# Nanobody substitutions against a DUF6429 domain-containing protein

Target, a DUF6429 domain-containing protein from Eubacteriales: MREEKTSPKEAINELSLLLMYLTRFSHQDRFSLEENKAWKGYPFHALDDLEEEGLIDQGSHRSKSVHIYEEGLEKAKELLVKYNIKDWDE

Starting nanobody, numbered sequentially along the chain: QVQLQESGGGLVQAGGSLRLSCAASGRTDSIFVMGWFRQAPGKEREFVTAIRVYLPGTNYADSVKGRFTISRDNAKNTAYLQMNSLKPEDTAVYYCAGNKGVRREPPGAYDYWGQGTQVTVSS

Here is the predicted structure of the unmutated complex.
């Protein structure tokens, strides 16, 4: 039986989450420090799909960044292994 | 599109052992967690064990910890469930499941299911 390839849409979702993870940053508000943030710069359908999956919070339409949930961080670490990429501390 | 096929079920006396296999085919790189669930007649499907595909890590239900071992052969896209010290209460249909996400225990988190294999443990 032939193995099926990843669809382009699914690949875009995985790569988007992986890039969000690799480029994540902290943002200091006047009230608190927000961690695990990433800039929006990905297709709208990828943001919507990742949010529906419970991996990110894209906030309001006007937000320039997303918050990556713990499940999103965990899946991104799995994706590092899938794509043979070292994490920053490795 | 993923297909999961269980094998290795059967009848065994209490105290005995069985090894179940779950072969995955299709888009297997989309599976991040493989798990085993079981369902006895008149009961709800319950979590047995799970293994992470890309990173190390296993989870076990308390009722099987120390007796069951999950493992994986990455080259064969196959998960194994070694069941030792079997008890009559382990009698159930055992289902293999695959999850595109990272949750390990809730059955609702799993996207792909096998047809099940019967395990019967006699006294």
């Amino acid at each position: 039986m032939r193995e099926e390839k990843t669809s382009p849409k699914e690949a875009i979702n995985e790569l988007s989450l992986l890039l969000m993870y690799l480029t994540r940053f902290s943002h200091q508000d006047r009230f608190s420090l927000e961690e695990n943030k990433a800039w929006k710069g990905y297709p709208f359908h990828a943001l919507d799909d990742l949010e529906e999956e419970g991996l990110i919070d894209q906030g309001s339409h006007r937000s320039k960044s997303v918050h990556i949930y713990e499940e999103g961080l965990e899946k991104a670490k799995e994706l590092l292994v899938k794509y043979n990429i070292k994490d920053w501390d490795e | 599109q993923v297909q999961l096929q269980e094998s290795g079920g059967g009848l065994v006396q209490a105290g005995g052992s069985l090894r179940l296999s779950c072969a995955a085919s299709g888009r297997t790189d989309s599976i991040f967690v493989m798990g085993w669930f079981r369902q006895a007649p008149g009961k709800e499907r319950e979590f047995v064990t799970a293994i992470r595909v890309y990173l190390p890590g296993t989870n076990y239900a308390d009722s099987v910890k120390g007796r069951f071992t999950i493992s994986r052969d990455n080259a064969k896209n196959t998960a194994y469930l070694q069941m030792n010290s079997l008890k009559p209460e382990d009698t159930a249909v055992y289902y293999c499941a695959g999850n595109k996400g990272v949750r390990r225990e809730p059955p609702g988190a799993y996207d792909y299911w096998g047809q099940g294999t019967q395990v019967t443990v006699s006294s």

All structures and binding effects here were predicted by a model, and experiments might show otherwise.

## 1. p.Val102Pro

Introducing p.Val102Pro into CDR3 ranked far lower than the reference, the best design so far and at this point the starting nanobody. Val102 had rested against the target's helical Glu71, Glu74 and Lys75, whereas the candidate could not be placed reliably. Proline restricts the backbone and may have distorted the loop.

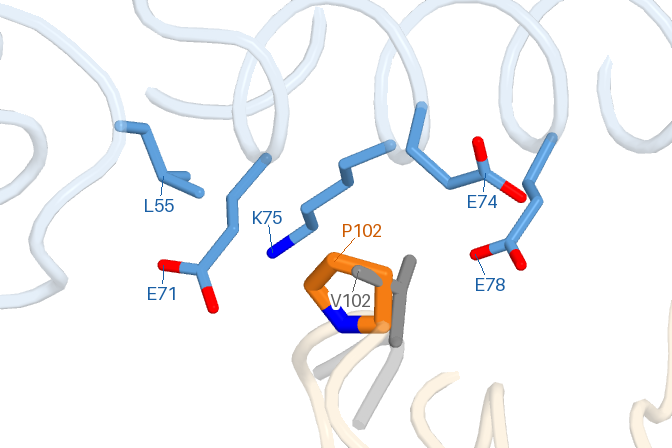
The p.Val102Pro site near target Glu71, Glu74 and Lys75, with the old side chain gray, the new one orange and target residues blue. Dashes in these pictures mark polar contacts in a single prediction; the description keeps to bonds found in a majority of the models.

## 2. p.Gly26Met

With p.Gly26Met in CDR1, predicted affinity rose, and the candidate became the reference. Gly26 had only grazed the target's N-terminal loop, but methionine lay against its Arg2 and Glu4. Binder Arg27 left target Lys5 and Thr6 and formed backbone hydrogen bonds with Arg2 and Glu4. Either the added surface or this new pairing could have contributed.

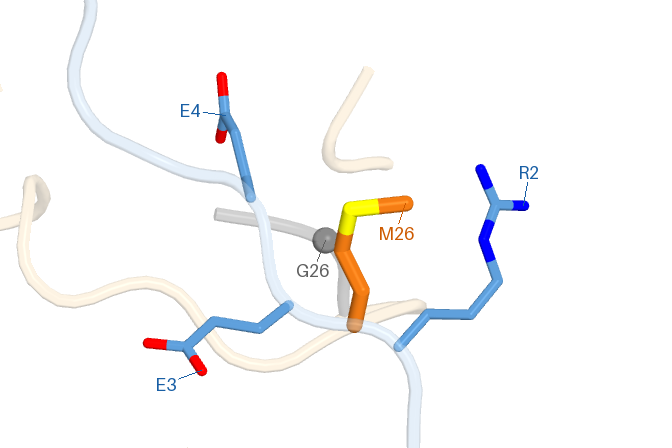
The p.Gly26Met site with target Arg2, Glu3 and Glu4, the old binder overlaid on the new pose.

## 3. p.Met26Gly, p.Arg27Tyr and p.Asp29Gly

Together, p.Met26Gly, p.Arg27Tyr and p.Asp29Gly ranked higher and gave a new reference, with glycine restored at position 26. The pose shifted. Where Arg27 had engaged the target's first few residues, Tyr27 lay along Lys5, Thr6 and Ser7.

Binder position 29 lost its hydrogen bond to target Thr6 and its salt bridge to Lys82, but kept a backbone hydrogen bond to that lysine. Both Gly29 and Thr28 now paired with the backbone of target Lys5, and binder Phe32 reached target Glu14. CDR1 seemed to fit better, although no single substitution could be credited.

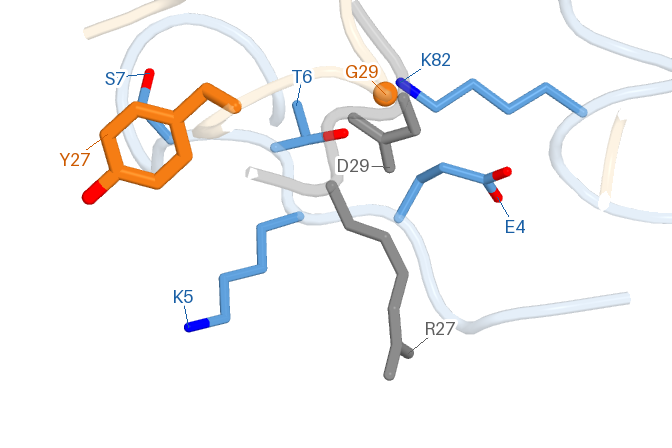
The p.Arg27Tyr and p.Asp29Gly sites with target Glu4 to Ser7 and Lys82, the old binder overlaid on the new pose.

## 4. p.Tyr27His, p.Gly29Trp and p.Arg104Asn

Combining p.Tyr27His, p.Gly29Trp and p.Arg104Asn made predicted binding much weaker. No dependable complex emerged. The candidate shrank the ring at 27, added bulk where glycine met the target backbone, and removed the CDR3 charge that had paired with target Glu74. Any of these could have been responsible.

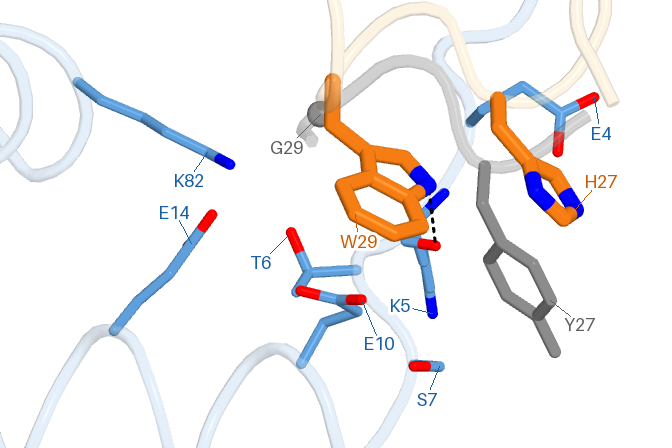
The p.Gly29Trp and p.Tyr27His sites with target Glu4 to Ser7, Glu10, Glu14 and Lys82.

## 5. p.Ser30Leu

Predicted affinity fell sharply with p.Ser30Leu in CDR1. Serine had made only glancing contacts, while leucine pressed against target Glu10. However, binder Thr28 and Gly29 lost their backbone bonds to target Lys5, and binder Tyr27 moved off Ser7, gaining contacts with Glu4 and Lys82. A branched hydrocarbon probably suited this polar spot poorly and displaced the loop.

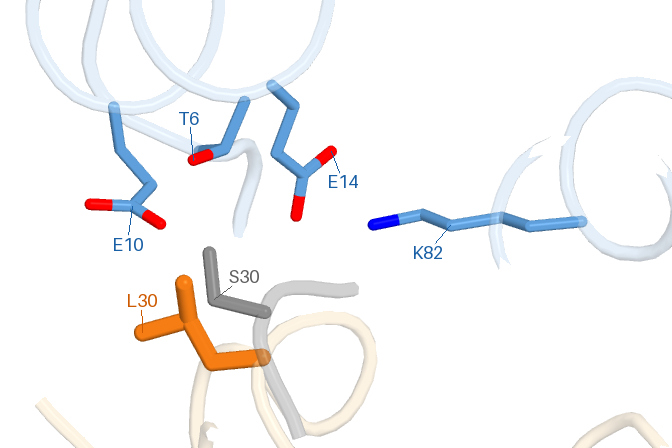
The p.Ser30Leu site with target Thr6, Glu10, Glu14 and Lys82.

## 6. p.Arg103Ser

The CDR3 substitution p.Arg103Ser was expected to hurt binding. Arginine had lain against target Glu71, which serine hardly reached. A long, positive side chain appeared to suit this acidic neighbor better.

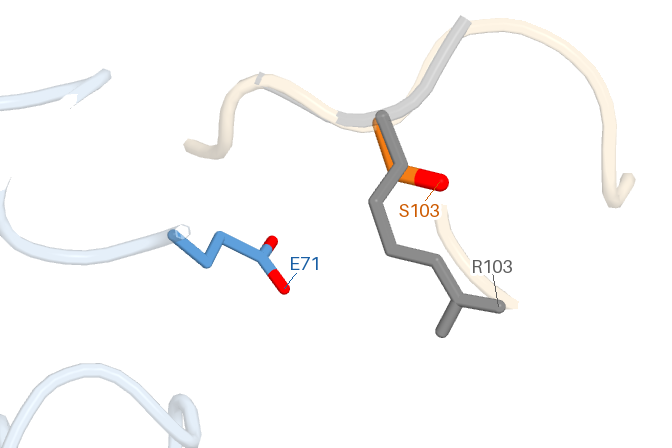
The p.Arg103Ser site with target Glu71.

## 7. p.Ser30Gln

The candidate carrying p.Ser30Gln ranked higher and became the reference. Unlike serine, glutamine hydrogen-bonded to target Ser7, including its backbone, and settled against Glu10. Binder Lys100 also gained contact with Glu10. Leucine had reached that glutamate too, so the likely advantage was an amide able to satisfy nearby polar groups without disturbing the backbone pairing.

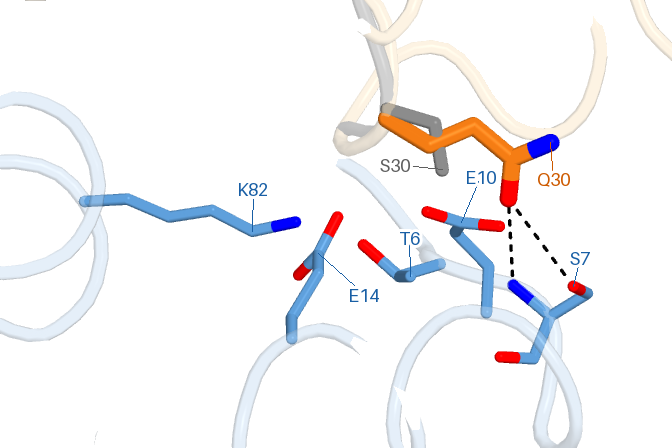
The p.Ser30Gln site with target Thr6, Ser7, Glu10, Glu14 and Lys82.

## 8. p.Tyr54Phe

In CDR2, p.Tyr54Phe weakened predicted binding. Tyrosine had spanned target Arg2 in the N-terminal loop and Val81 and Lys82 in a helix. Phenylalanine kept the helical contacts but lost Arg2, suggesting that the hydroxyl supplied useful reach.

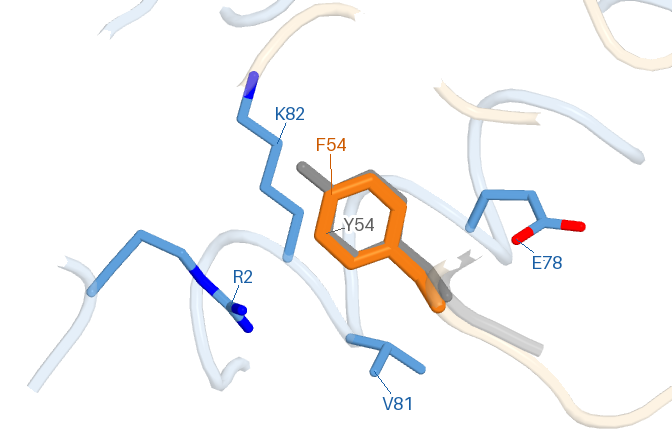
The p.Tyr54Phe site with target Arg2, Glu78, Val81 and Lys82.

## 9. p.Tyr54Leu

At the same position, p.Tyr54Leu ranked far lower. Of tyrosine's three target partners, leucine retained only Lys82. Neighboring binder Leu55 also lost its contact with target Lys77 and its backbone bond to Glu78. The ring apparently both covered the helix and helped position CDR2.

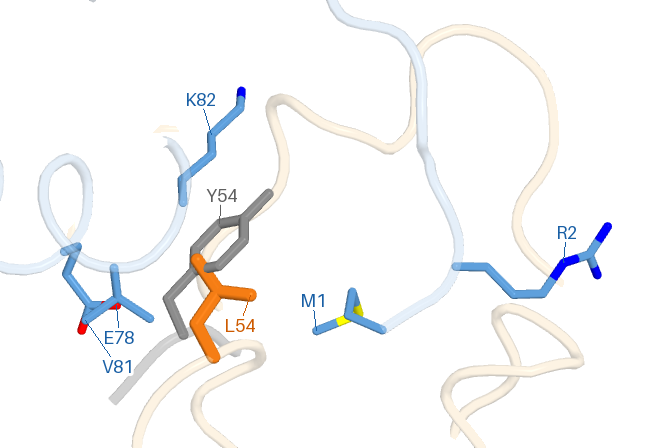
The p.Tyr54Leu site with target Arg2, Glu78, Val81 and Lys82.

## 10. p.Arg52Lys, p.Tyr54Asp and p.Leu55Pro

Changing CDR2 through p.Arg52Lys, p.Tyr54Asp and p.Leu55Pro caused a large fall in predicted affinity. The binding mode became uncertain. In the reference, Arg52 formed a salt bridge with target Glu78, and Tyr54 and Leu55 covered Val81. Aspartate brought negative charge near Glu78, and proline lacked a backbone NH to donate, but the separate effects were unresolved.

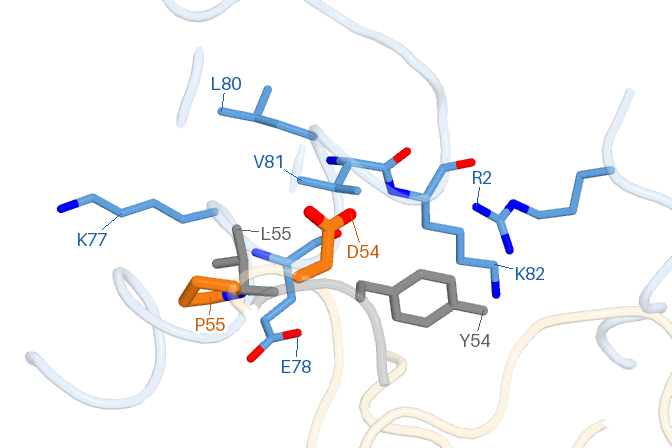
The p.Leu55Pro and p.Tyr54Asp sites with target Arg2, Lys77, Glu78, Val81 and Lys82, the variant overlaid on the earlier pose.

## 11. p.Gly29Asp

Restoring the original aspartate with p.Gly29Asp was expected to hurt considerably. The backbone bonds to target Lys5 and Lys82 survived, but the carboxylate sat close to target Glu4 and did not recover its former salt bridge. Binder Phe32 also lost contact with Lys82. Repulsion between like charges plausibly made aspartate costly in this pose.

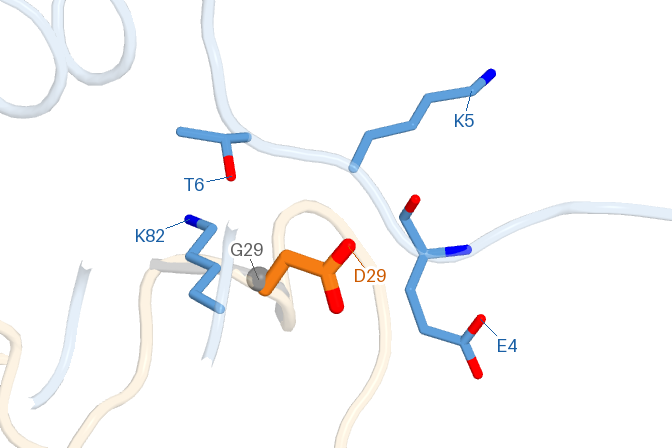
The p.Gly29Asp site with target Glu4, Lys5, Thr6 and Lys82.

## 12. p.Thr28Ile

Predicted binding was essentially unchanged by p.Thr28Ile, and the reference kept threonine. Isoleucine preserved the backbone bond to target Lys5 and added contact with Glu4. This CDR1 position seemed to work mainly through its main chain.

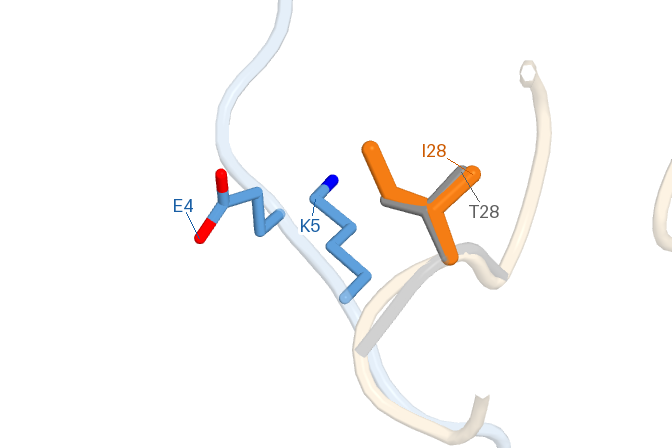
The p.Thr28Ile site with target Glu4 and Lys5.

## 13. p.Phe32Tyr

Adding a hydroxyl in CDR1 through p.Phe32Tyr lowered predicted affinity. Phenylalanine had nestled among target Glu14, Lys75, Glu78, Leu79 and Lys82. Tyrosine kept most of that packing and hydrogen-bonded to Glu14 and Lys82, so the contacts did not explain the decline. Possibly the new bonds failed to repay the cost of taking the hydroxyl out of water.

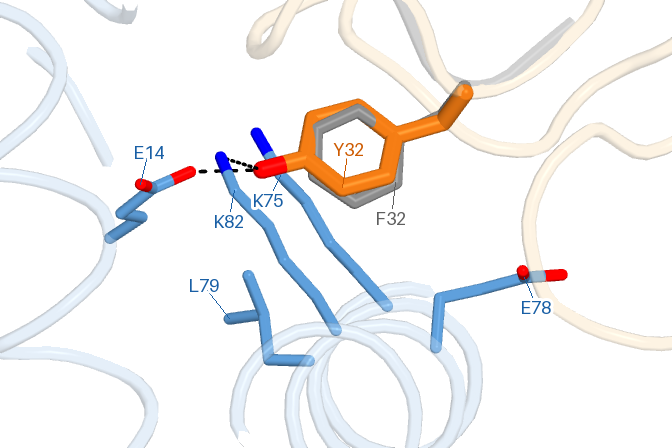
The p.Phe32Tyr site with target Glu14, Lys75, Glu78, Leu79 and Lys82.

## 14. p.Leu55Tyr

With p.Leu55Tyr in CDR2, the candidate ranked lower. Leucine had fitted against target Lys77, Glu78 and Val81, but tyrosine retained only the backbone bond to Glu78. The longer, flat side chain apparently matched this helical surface less well.

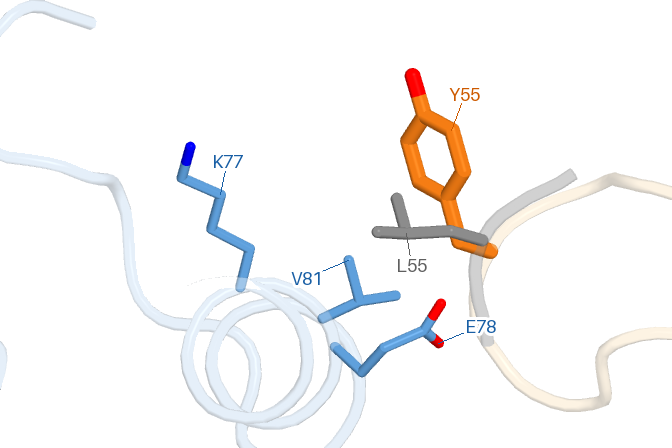
The p.Leu55Tyr site with target Lys77, Glu78 and Val81.

## 15. p.Arg103Lys

The substitution p.Arg103Lys left predicted affinity about level and was not carried forward. Like arginine in the reference, lysine lay against target Glu71 and formed a salt bridge with it. Taken with the serine result, this suggested that length and positive charge mattered more than the particular basic group.

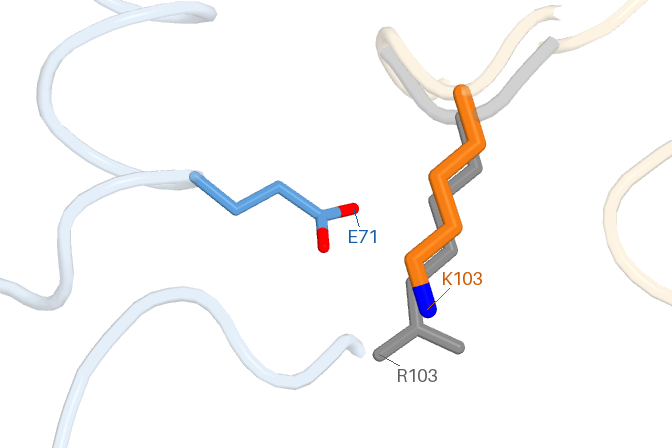
The p.Arg103Lys site with target Glu71.

## 16. p.Thr28Arg, p.Val102Ile and p.Arg103Asn

A candidate bearing p.Thr28Arg, p.Val102Ile and p.Arg103Asn ranked much lower. Its position on the target could not be trusted. Asparagine removed the charge facing target Glu71, consistent with the serine result, but arginine near target Lys5 or the extra bulk at binder position 102 might also have interfered.

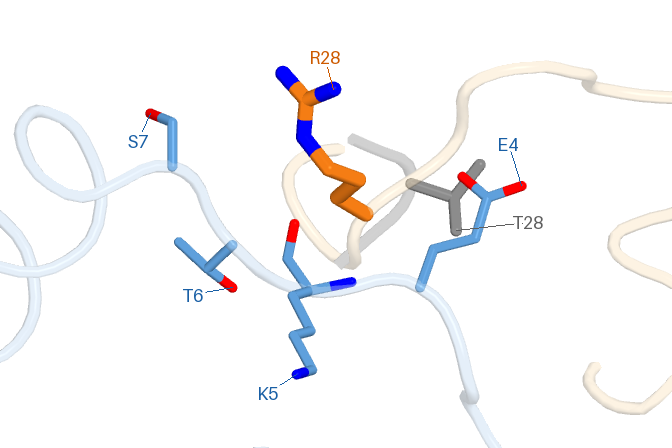
The p.Thr28Arg site with target Glu4, Lys5, Thr6 and Ser7.

## 17. p.Gly26Tyr

Predicted binding was far weaker with p.Gly26Tyr. Glycine had only brushed target Lys5, whereas the new ring leaned on Glu4. Binder Thr28 and Tyr54 gained contacts, but Tyr27 lost its hold on target Lys5, Thr6 and Ser7. Methionine at 26 had been favorable beside Arg27, which found other partners, so the cost of bulk here probably depended on the rest of CDR1.

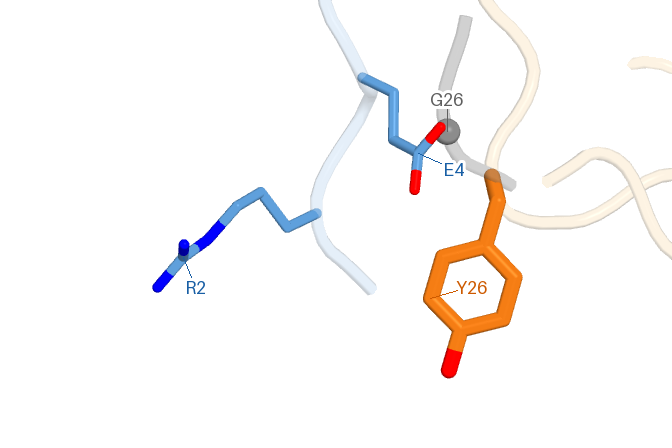
The p.Gly26Tyr site with target Arg2 and Glu4.

## 18. p.Leu55Trp

On introducing p.Leu55Trp, predicted affinity fell steeply. No credible binding geometry was obtained. As with tyrosine, a large ring was probably a poor replacement for the compact leucine against target Lys77, Glu78 and Val81.

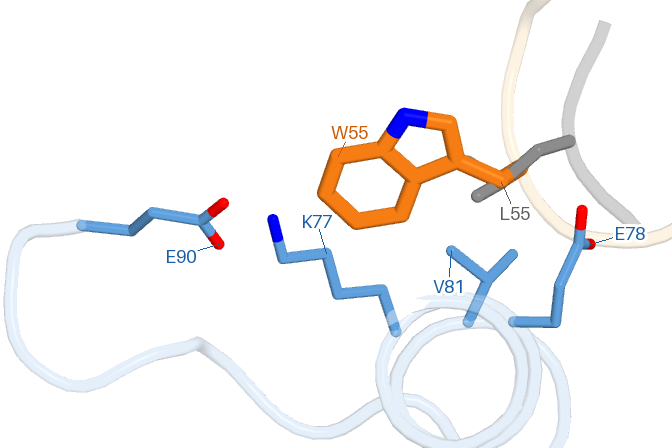
The p.Leu55Trp site with target Lys77, Glu78, Val81 and Glu90.

## The best design and what the predictions favored

Candidate 7 was the best overall. It carried p.Arg27Tyr, p.Asp29Gly and p.Ser30Gln, ranked far higher than the starting nanobody and had a confidently modelled interface.

Final sequence: QVQLQESGGGLVQAGGSLRLSCAASGYTGQIFVMGWFRQAPGKEREFVTAIRVYLPGTNYADSVKGRFTISRDNAKNTAYLQMNSLKPEDTAVYYCAGNKGVRREPPGAYDYWGQGTQVTVSS

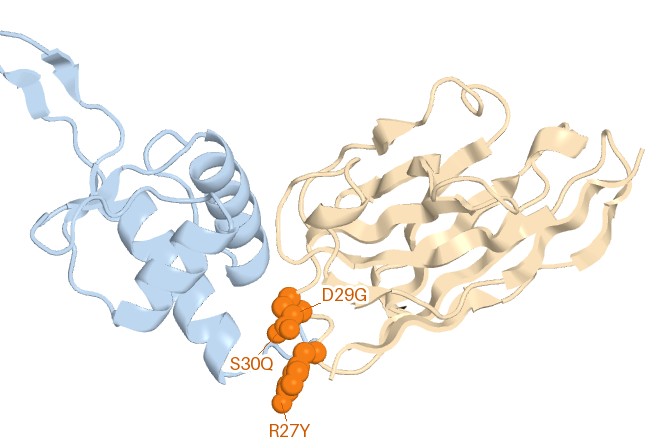
The final complex, with the target pale blue, the binder pale orange and side chains differing from the start as orange spheres.

Along the target's N-terminal loop, the predictions favored a closely fitted CDR1: glycine at 26, Tyr27 along target Lys5 to Ser7, and the backbones of 28 and 29 paired with Lys5. Position 28 accepted threonine or isoleucine, 29 preferred glycine to aspartate, and 30 preferred a polar amide reaching target Ser7.

On the target's helices, they favored phenylalanine at binder position 32, tyrosine at 54 and leucine at 55, with Val102 retained. Positive binder residues faced the target's glutamates: Arg52 at Glu78, Lys100 at Glu10, Arg104 at Glu74, and arginine or lysine at 103 against Glu71. Of these, only position 103 was tested alone.

The predictions argued against bulk at 26 beside Tyr27, negative charge at 29, leucine at 30, a hydroxyl at 32, smaller side chains at 54, large rings at 55, proline at 102 and a short, neutral residue at 103.